Client: The target is an ASCH domain-containing protein from Enterococcus: MNQSAIELWSRYKKESDLTHDHYEAWAFGNSPEMADELLAHVLNGEKTGTSSLHMLYELDLEEEKMPEVGNYSVLLDGKEQAQAVICTKVVDILPYSQISEVHGYLEGEGDRSLNYWRHVHQPFFEQELKKYDLTFSEDMLIVYELFEVVFEK

The starting nanobody is: DVQLVESGGGLVQPGGSLRLSCAASGFISSLNAMSWFRQAPGKEREFIGAITLKYGSTYYADSEKGRFTISRDNSKNTLYLQMNSLRPEDTAVYYCAATEGKLTLKPEKYDYWGQGTLVTVSS

Folding the sequences together gives this model.
Amino acid sequence: MNQSAIELWSRYKKESDLTHDHYEAWAFGNSPEMADELLAHVLNGEKTGTSSLHMLYELDLEEEKMPEVGNYSVLLDGKEQAQAVICTKVVDILPYSQISEVHGYLEGEGDRSLNYWRHVHQPFFEQELKKYDLTFSEDMLIVYELFEVVFEK
Amino acid sequence: DVQLVESGGGLVQPGGSLRLSCAASGFISSLNAMSWFRQAPGKEREFIGAITLKYGSTYYADSEKGRFTISRDNSKNTLYLQMNSLRPEDTAVYYCAATEGKLTLKPEKYDYWGQGTLVTVSS
Repeated sequence: MNQSAIELWSRYKKESDLTHDHYEAWAFGNSPEMADELLAHVLNGEKTGTSSLHMLYELDLEEEKMPEVGNYSVLLDGKEQAQAVICTKVVDILPYSQISEVHGYLEGEGDRSLNYWRHVHQPFFEQELKKYDLTFSEDMLIVYELFEVVFEK
Repeated sequence: DVQLVESGGGLVQPGGSLRLSCAASGFISSLNAMSWFRQAPGKEREFIGAITLKYGSTYYADSEKGRFTISRDNSKNTLYLQMNSLRPEDTAVYYCAATEGKLTLKPEKYDYWGQGTLVTVSS
């Protein structure tokens, strides 16, 4: 367990009237630099959406759980230090090809355009699929989450 | 219990196309994913691709990029493998497999297997 996440979660629970006791701790992206960059967008109020391949929940991978509305996450920076608590408010499942301009805008990256979103996300998803020798397709399902920051370090 | 029966194998020329079928019967409501594997002489079974049964998501081995398409006819409980641009190295016994667990690329984790159908690609 991440001790920084345990401490931040404990502070949040103490300062809130929460009946939910469970959280997941994680960092955005696939590198310390990406984790820092995307987390900064969250903390600046620009990023309220996040995407993952639905594949992560369909493959036989250890301890992968489908996100649900009302779930809490403790966001880690590139040094694995907890910086914020978010609550998932929307979970949609849709094909990559059907990701919209609003989806791209709410992820808060670059110029916040759909074109930028696709330019960075397709290579990211291809890299994830390559770990399993699988091919990217625009028909692949995306789990799209909208979240709210409920607590900051 | 689940039974899987493949059909549609045969001899085809290089560059040709072939469509394989896998008819599923029995307690198929318990299945979460169905997959195609193949086994060439002297080789291990190789994952080709899969479809999940709840969401209909398709996944393909990187080696088969763009040549093979998996589809399913829910009314007939039949899985299809459409193979295009066939090459001699595609010669193999093609197997349909199904699992009650999560989708996997590992043949040993599949619960049910068909008998296989032979595809020979030769001029």

Consultant: All structures and binding effects here are predictions from modelled interfaces, not measurements.

Client: Numbering each chain sequentially, what does Y55H in the binder's CDR2 do?

Consultant: It is predicted to impair binding. The binder's Tyr55 rests against the target's His54, Ile93 and Leu141. Histidine, smaller and more polar, keeps His54 and Leu141 but no longer reaches Ile93, though that loss need not be the cause. The starting design remains the reference.

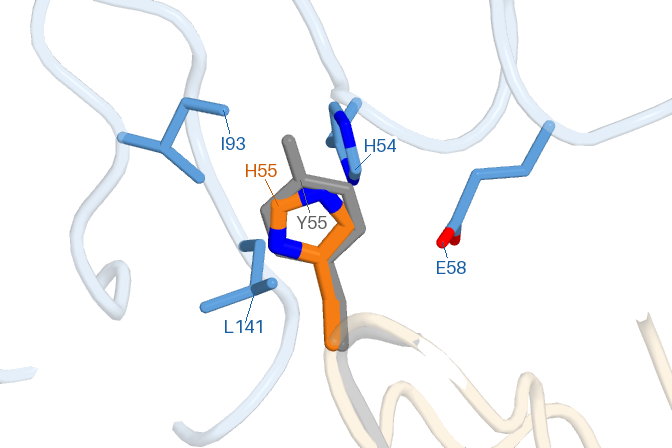
Y55H, with the old side chain in gray, the new one in orange, and target His54, Glu58, Ile93 and Leu141 in blue. Dashes in these pictures mark polar contacts in a single prediction; some don't hold up in repeat predictions, and the text doesn't count them.

Client: What about L105I in CDR3?

Consultant: This candidate is expected to be a much weaker binder. The binder's Leu105 makes a hydrophobic contact with target Leu134, and with isoleucine no reliable placement emerges. Branching nearer the backbone may fit this spot poorly.

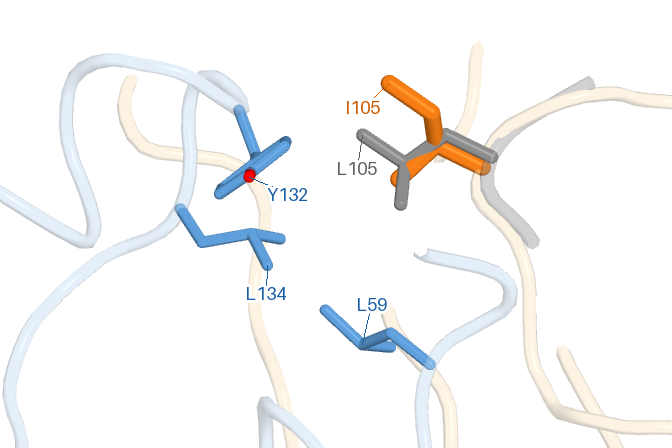
L105I with target Leu59, Tyr132 and Leu134.

Client: And Y55S together with S57R, both in CDR2?

Consultant: The pair is computed to be unfavorable. It removes the ring lying against target His54, Ile93 and Leu141, along with the serine hydroxyl that hydrogen-bonds to target Glu58. The new arrangement is uncertain, and neither edit can be blamed alone.

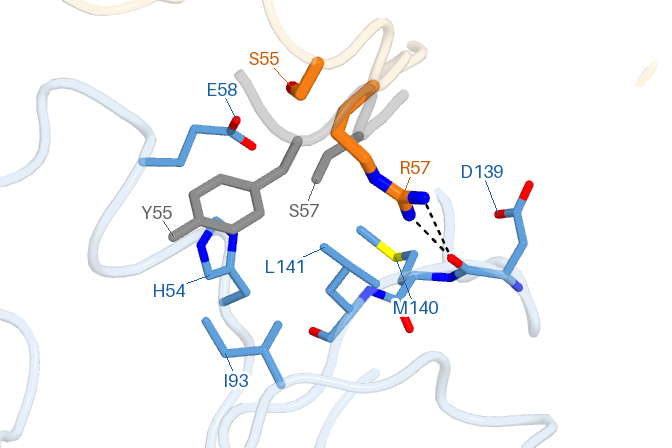
Y55S and S57R with target His54, Glu58, Ile93, Asp139, Met140 and Leu141.

Client: How does L103R in CDR3 fare?

Consultant: It is expected to reduce affinity sharply. The binder's Leu103 forms backbone-to-backbone hydrogen bonds with target Glu58 and Asp60 and leans on target Leu59. The arginine variant has no dependable pose, but a long, charged side chain is plausibly a poor partner for that leucine.

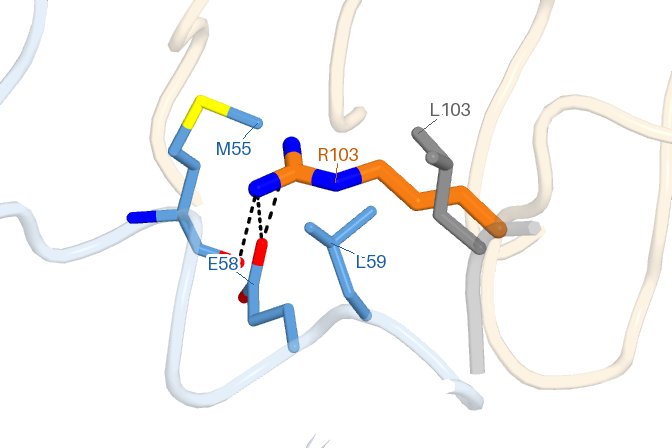
L103R with target Met55, Glu58 and Leu59.

Client: What happens with K54E in CDR2?

Consultant: It is predicted to improve binding, so this candidate becomes the reference. Neither lysine nor glutamate touches the target consistently here, although a salt bridge appears elsewhere, between binder Asp62 and target Lys130. The target site is rich in acidic residues, so simple charge matching does not explain the gain. The effect may be indirect.

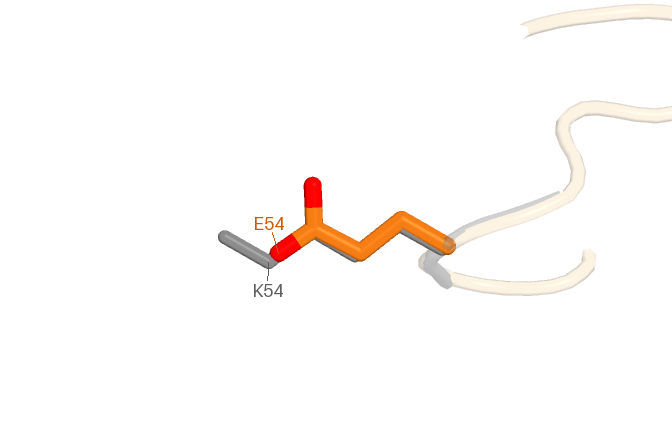
K54E, with no target residue close enough to be drawn.

Client: Suppose Y59Q in CDR2 is combined with L103D.

Consultant: That is computed to be strongly unfavorable. The binder's Tyr59 nestles among target Met55, Leu134 and Met140 and hydrogen-bonds to target Glu58, while binder Leu103 lies against target Leu59. Both edits trade hydrophobic surface for polar groups, a plausible cost, though the new contacts cannot be established.

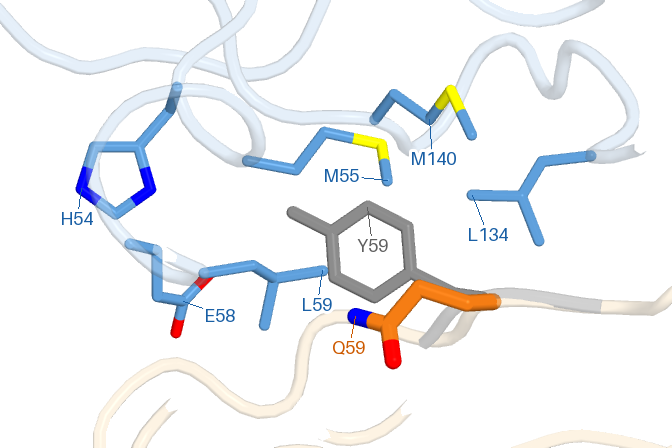
Y59Q with target His54, Met55, Glu58, Leu59, Leu134 and Met140.

Client: What about T52L in CDR2 with K102S in CDR3?

Consultant: Together they are predicted to impair binding severely. The binder's Thr52 hydrogen-bonds to target Glu58, which a leucine side chain cannot do. Binder Lys102 stretches along target Glu58, Leu59 and Asp60 and bonds to the backbone of target Tyr57, and serine lacks its reach and charge. Either loss could matter, and no trustworthy pose results.

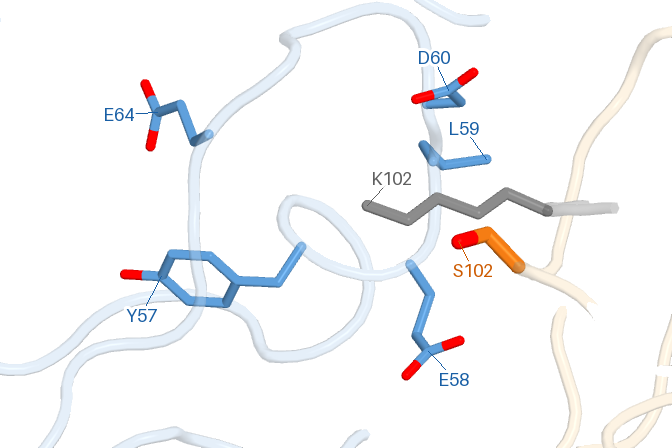
K102S with target Tyr57, Glu58, Leu59, Asp60 and Glu64.

Client: What does Y55G do?

Consultant: It is predicted to leave binding about the same, and the reference keeps its tyrosine. Glycine gives up the contacts with target His54, Ile93 and Leu141. Target Glu58 also loses its hydrogen bond to binder Thr52 and its contact with binder Lys102, and the salt bridge to target Lys130 disappears. The contacts do not explain why this costs so little. Perhaps glycine's backbone freedom compensates.

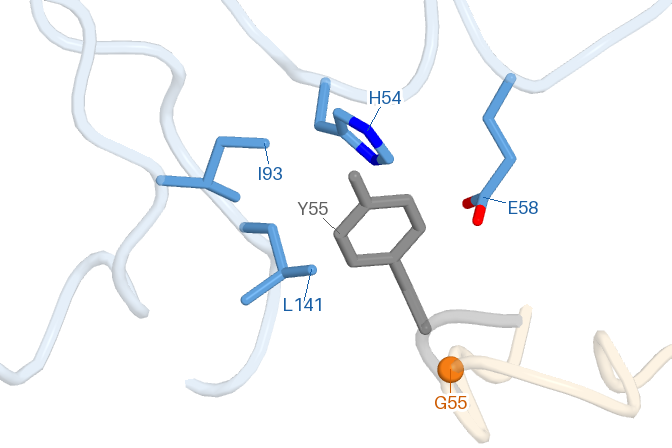
Y55G with target His54, Glu58, Ile93 and Leu141.

Client: And K102R?

Consultant: This edit is computed to be roughly neutral and is not carried forward. Arginine still runs along target Glu58, Leu59 and Asp60, but bonds to the target backbone at Leu59 and Glu64 instead of Tyr57. Binder Leu105 shifts from target Leu134 to Tyr132. Either long, positive side chain seems to suit this acidic stretch.

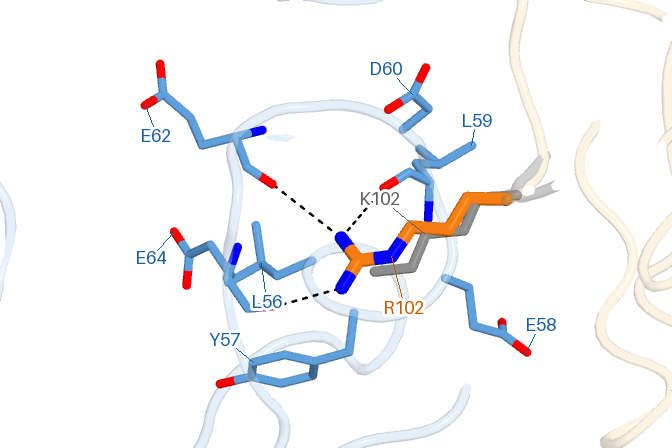
K102R with target Leu56, Tyr57, Glu58, Leu59, Asp60, Glu62 and Glu64.

Client: How does S57A with K102L compare?

Consultant: The candidate is expected to be a far weaker binder than the reference. Alanine lacks the hydroxyl that bonds to target Glu58, and leucine brings no positive charge to target Glu58 and Asp60. Those are likely costs, but the new geometry is unresolved and the two effects cannot be separated.

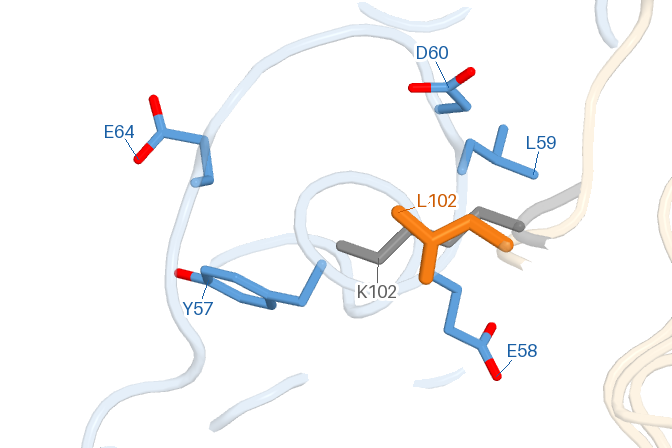
K102L with target Tyr57, Glu58, Leu59, Asp60 and Glu64.

Client: What about K102W alone?

Consultant: It is expected to reduce affinity greatly. Lysine's contacts along target Tyr57 to Asp60 give way to a complex that cannot be modelled with confidence. Since arginine is tolerated, this position probably needs flexibility and positive charge, which a bulky, neutral ring does not supply.

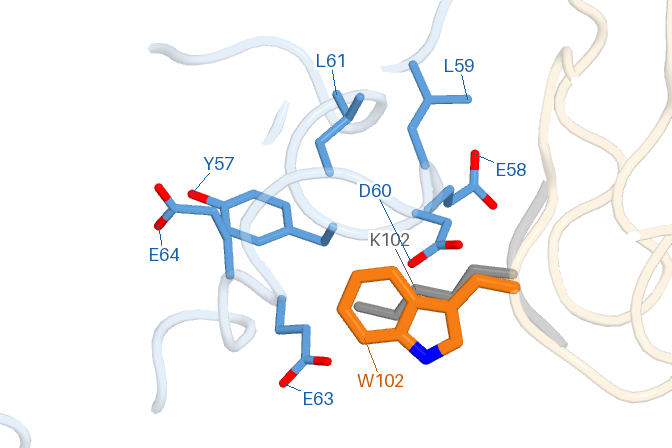
K102W with target Tyr57, Glu58, Leu59, Asp60, Leu61, Glu63 and Glu64.

Client: What comes of L103I?

Consultant: It is computed to be highly unfavorable. Isoleucine keeps the backbone bonds to target Glu58 and Asp60 and the contact with target Leu59. The differences lie elsewhere: binder Tyr59 gains packing against target Glu58, binder Asp62 loses its salt bridge to target Lys130, and binder Leu105 leaves target Leu134. The altered branching may nudge the loop and disturb its neighbours.

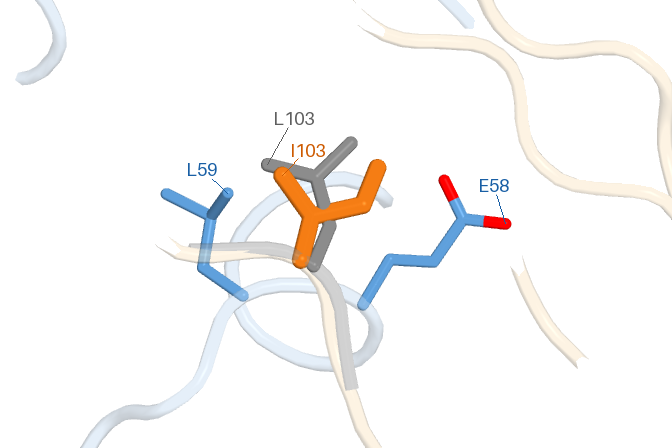
L103I with target Glu58 and Leu59.

Client: And L53W in CDR2 with T104E in CDR3?

Consultant: This pair is expected to enhance affinity, and both edits join K54E in the reference. Binder position 53 has no persistent target contact before or after. Binder Thr104 only grazes target Asp60, whereas glutamate presses against it despite their like charges, and binder Lys109 loses its salt bridge to that aspartate. Meanwhile, binder Asp62 gains a hydrogen bond to target Thr135, and binder Leu105 adds contacts with target Leu59 and Tyr132. A snugger overall fit may outweigh the repulsion, but neither edit can be credited alone.

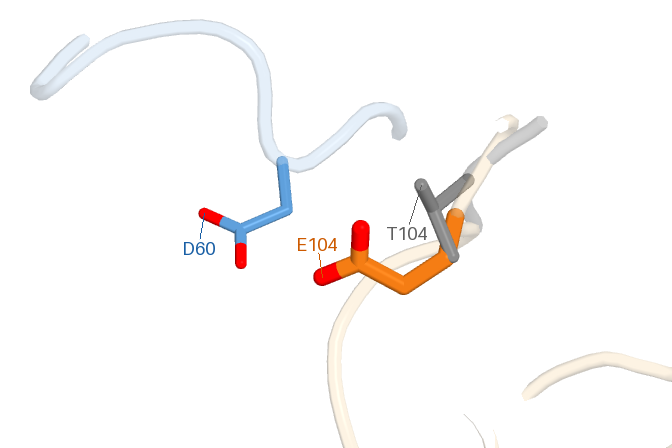
T104E with target Asp60.

Client: What does Y59S with K102H do?

Consultant: It is predicted to impair binding greatly. In the reference, binder Tyr59 touches target Met55, Leu59, Leu134 and Met140 and bonds to target Glu58. Binder Lys102 follows target Glu58 to Asp60 and now bonds to the backbone of target Glu64. Serine removes the ring, and histidine is shorter than lysine and mostly uncharged. Both may contribute, though neither can be placed reliably.

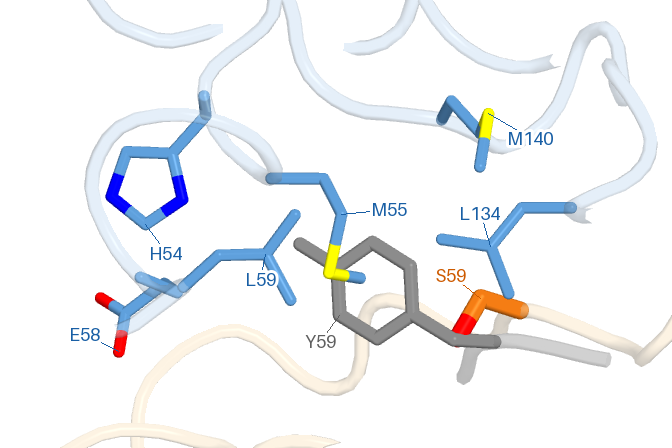
Y59S with target His54, Met55, Glu58, Leu59, Leu134 and Met140.

Client: How about Y55S by itself?

Consultant: This candidate is expected to be a much weaker binder. Serine exchanges the ring's contacts with target His54, Ile93 and Leu141 for a hydrogen bond to target Glu58. Binder Tyr59 also loses target Leu59, and binder Asp62 its bond to target Thr135. Glycine is tolerated in an earlier reference, so ring loss alone is an incomplete explanation. Backbone preferences or the intervening edits may matter.

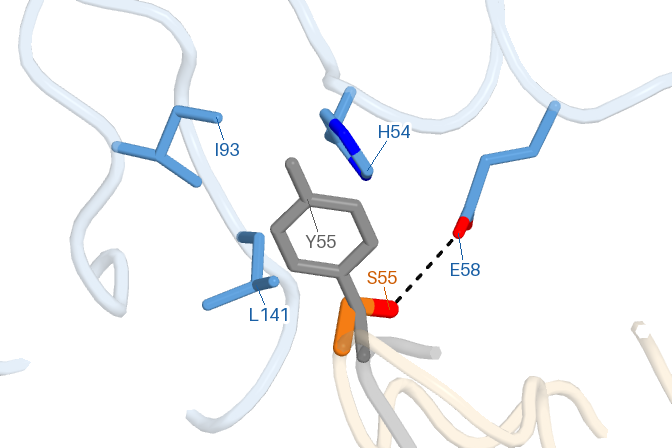
Y55S with target His54, Glu58, Ile93 and Leu141.

Client: And S57R combined with Y59I?

Consultant: The combination is computed to be very unfavorable. Both original side chains offer hydroxyls to target Glu58, and the tyrosine also covers the hydrophobic patch around target Met55 and Leu134. Arginine may be too large despite its complementary charge, and isoleucine may cover too little, but there is no convincing pose to check this against.

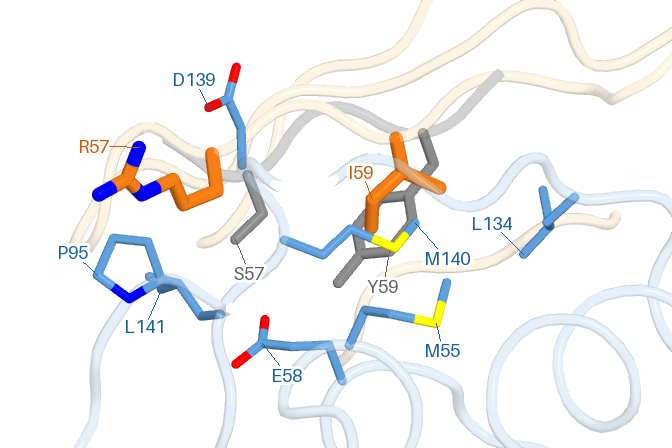
S57R and Y59I with target Met55, Glu58, Pro95, Leu134, Asp139, Met140 and Leu141.

Client: What is the effect of S57D?

Consultant: It is expected to reduce affinity markedly. Aspartate bonds to target His54 and touches target Leu141, but it replaces serine's hydrogen bond to target Glu58 with a nearby negative charge. Binder Thr52 loses its own bond to that glutamate, and binder Tyr59 parts from target Leu59. Repulsion probably unsettles the network.

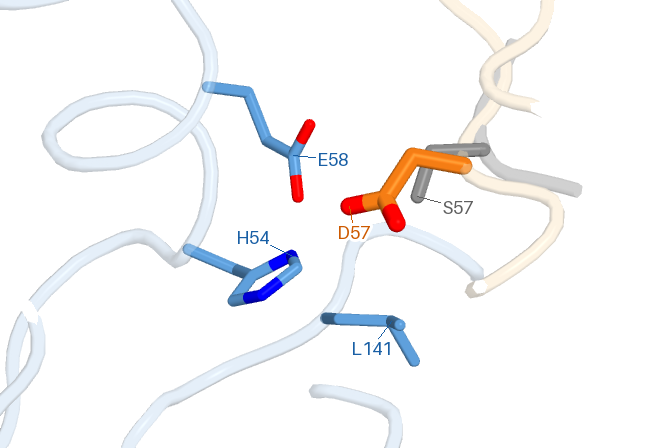
S57D with target His54, Glu58 and Leu141.

Client: Which design comes out best overall?

Consultant: The one carrying L53W, K54E and T104E. It is expected to be a much stronger binder than the starting nanobody, although confidence in its modelled interface is only moderate.

Its sequence is: DVQLVESGGGLVQPGGSLRLSCAASGFISSLNAMSWFRQAPGKEREFIGAITWEYGSTYYADSEKGRFTISRDNSKNTLYLQMNSLRPEDTAVYYCAATEGKLELKPEKYDYWGQGTLVTVSS

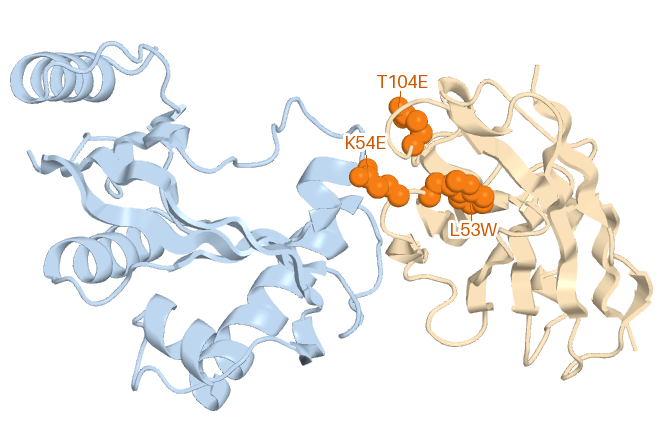
The whole final complex, with the target in pale blue, the binder in pale orange, and the side chains from L53W, K54E and T104E as orange spheres.

Client: So what does this target want from a binder?

Consultant: The predictions favor hydroxyl groups around target Glu58, supplied by binder Thr52, Ser57 and Tyr59, with that tyrosine's ring covering target Met55, Leu59, Leu134 and Met140. In CDR3 they favor lysine or arginine at 102, leucine at 103 where the backbones pair, and leucine at 105 against target Leu59, Tyr132 and Leu134. The binder's framework contributes too: Phe47 meets target Leu134, Tyr60 pairs its backbone with target Thr135, and Asp62 engages target Lys130, Asp133 and Thr135.

The predicted gains come from the margins of this core, with binder Glu54 and the pairing of Trp53 with Glu104. At binder position 55, tyrosine is favored over histidine or serine, with glycine comparable in the one setting tried. The predictions argue against a negative charge at 57, tryptophan at 102, arginine at 103, and paired edits that remove Tyr59 or Lys102. Even isoleucine in place of leucine at 103 or 105 carries a large predicted cost.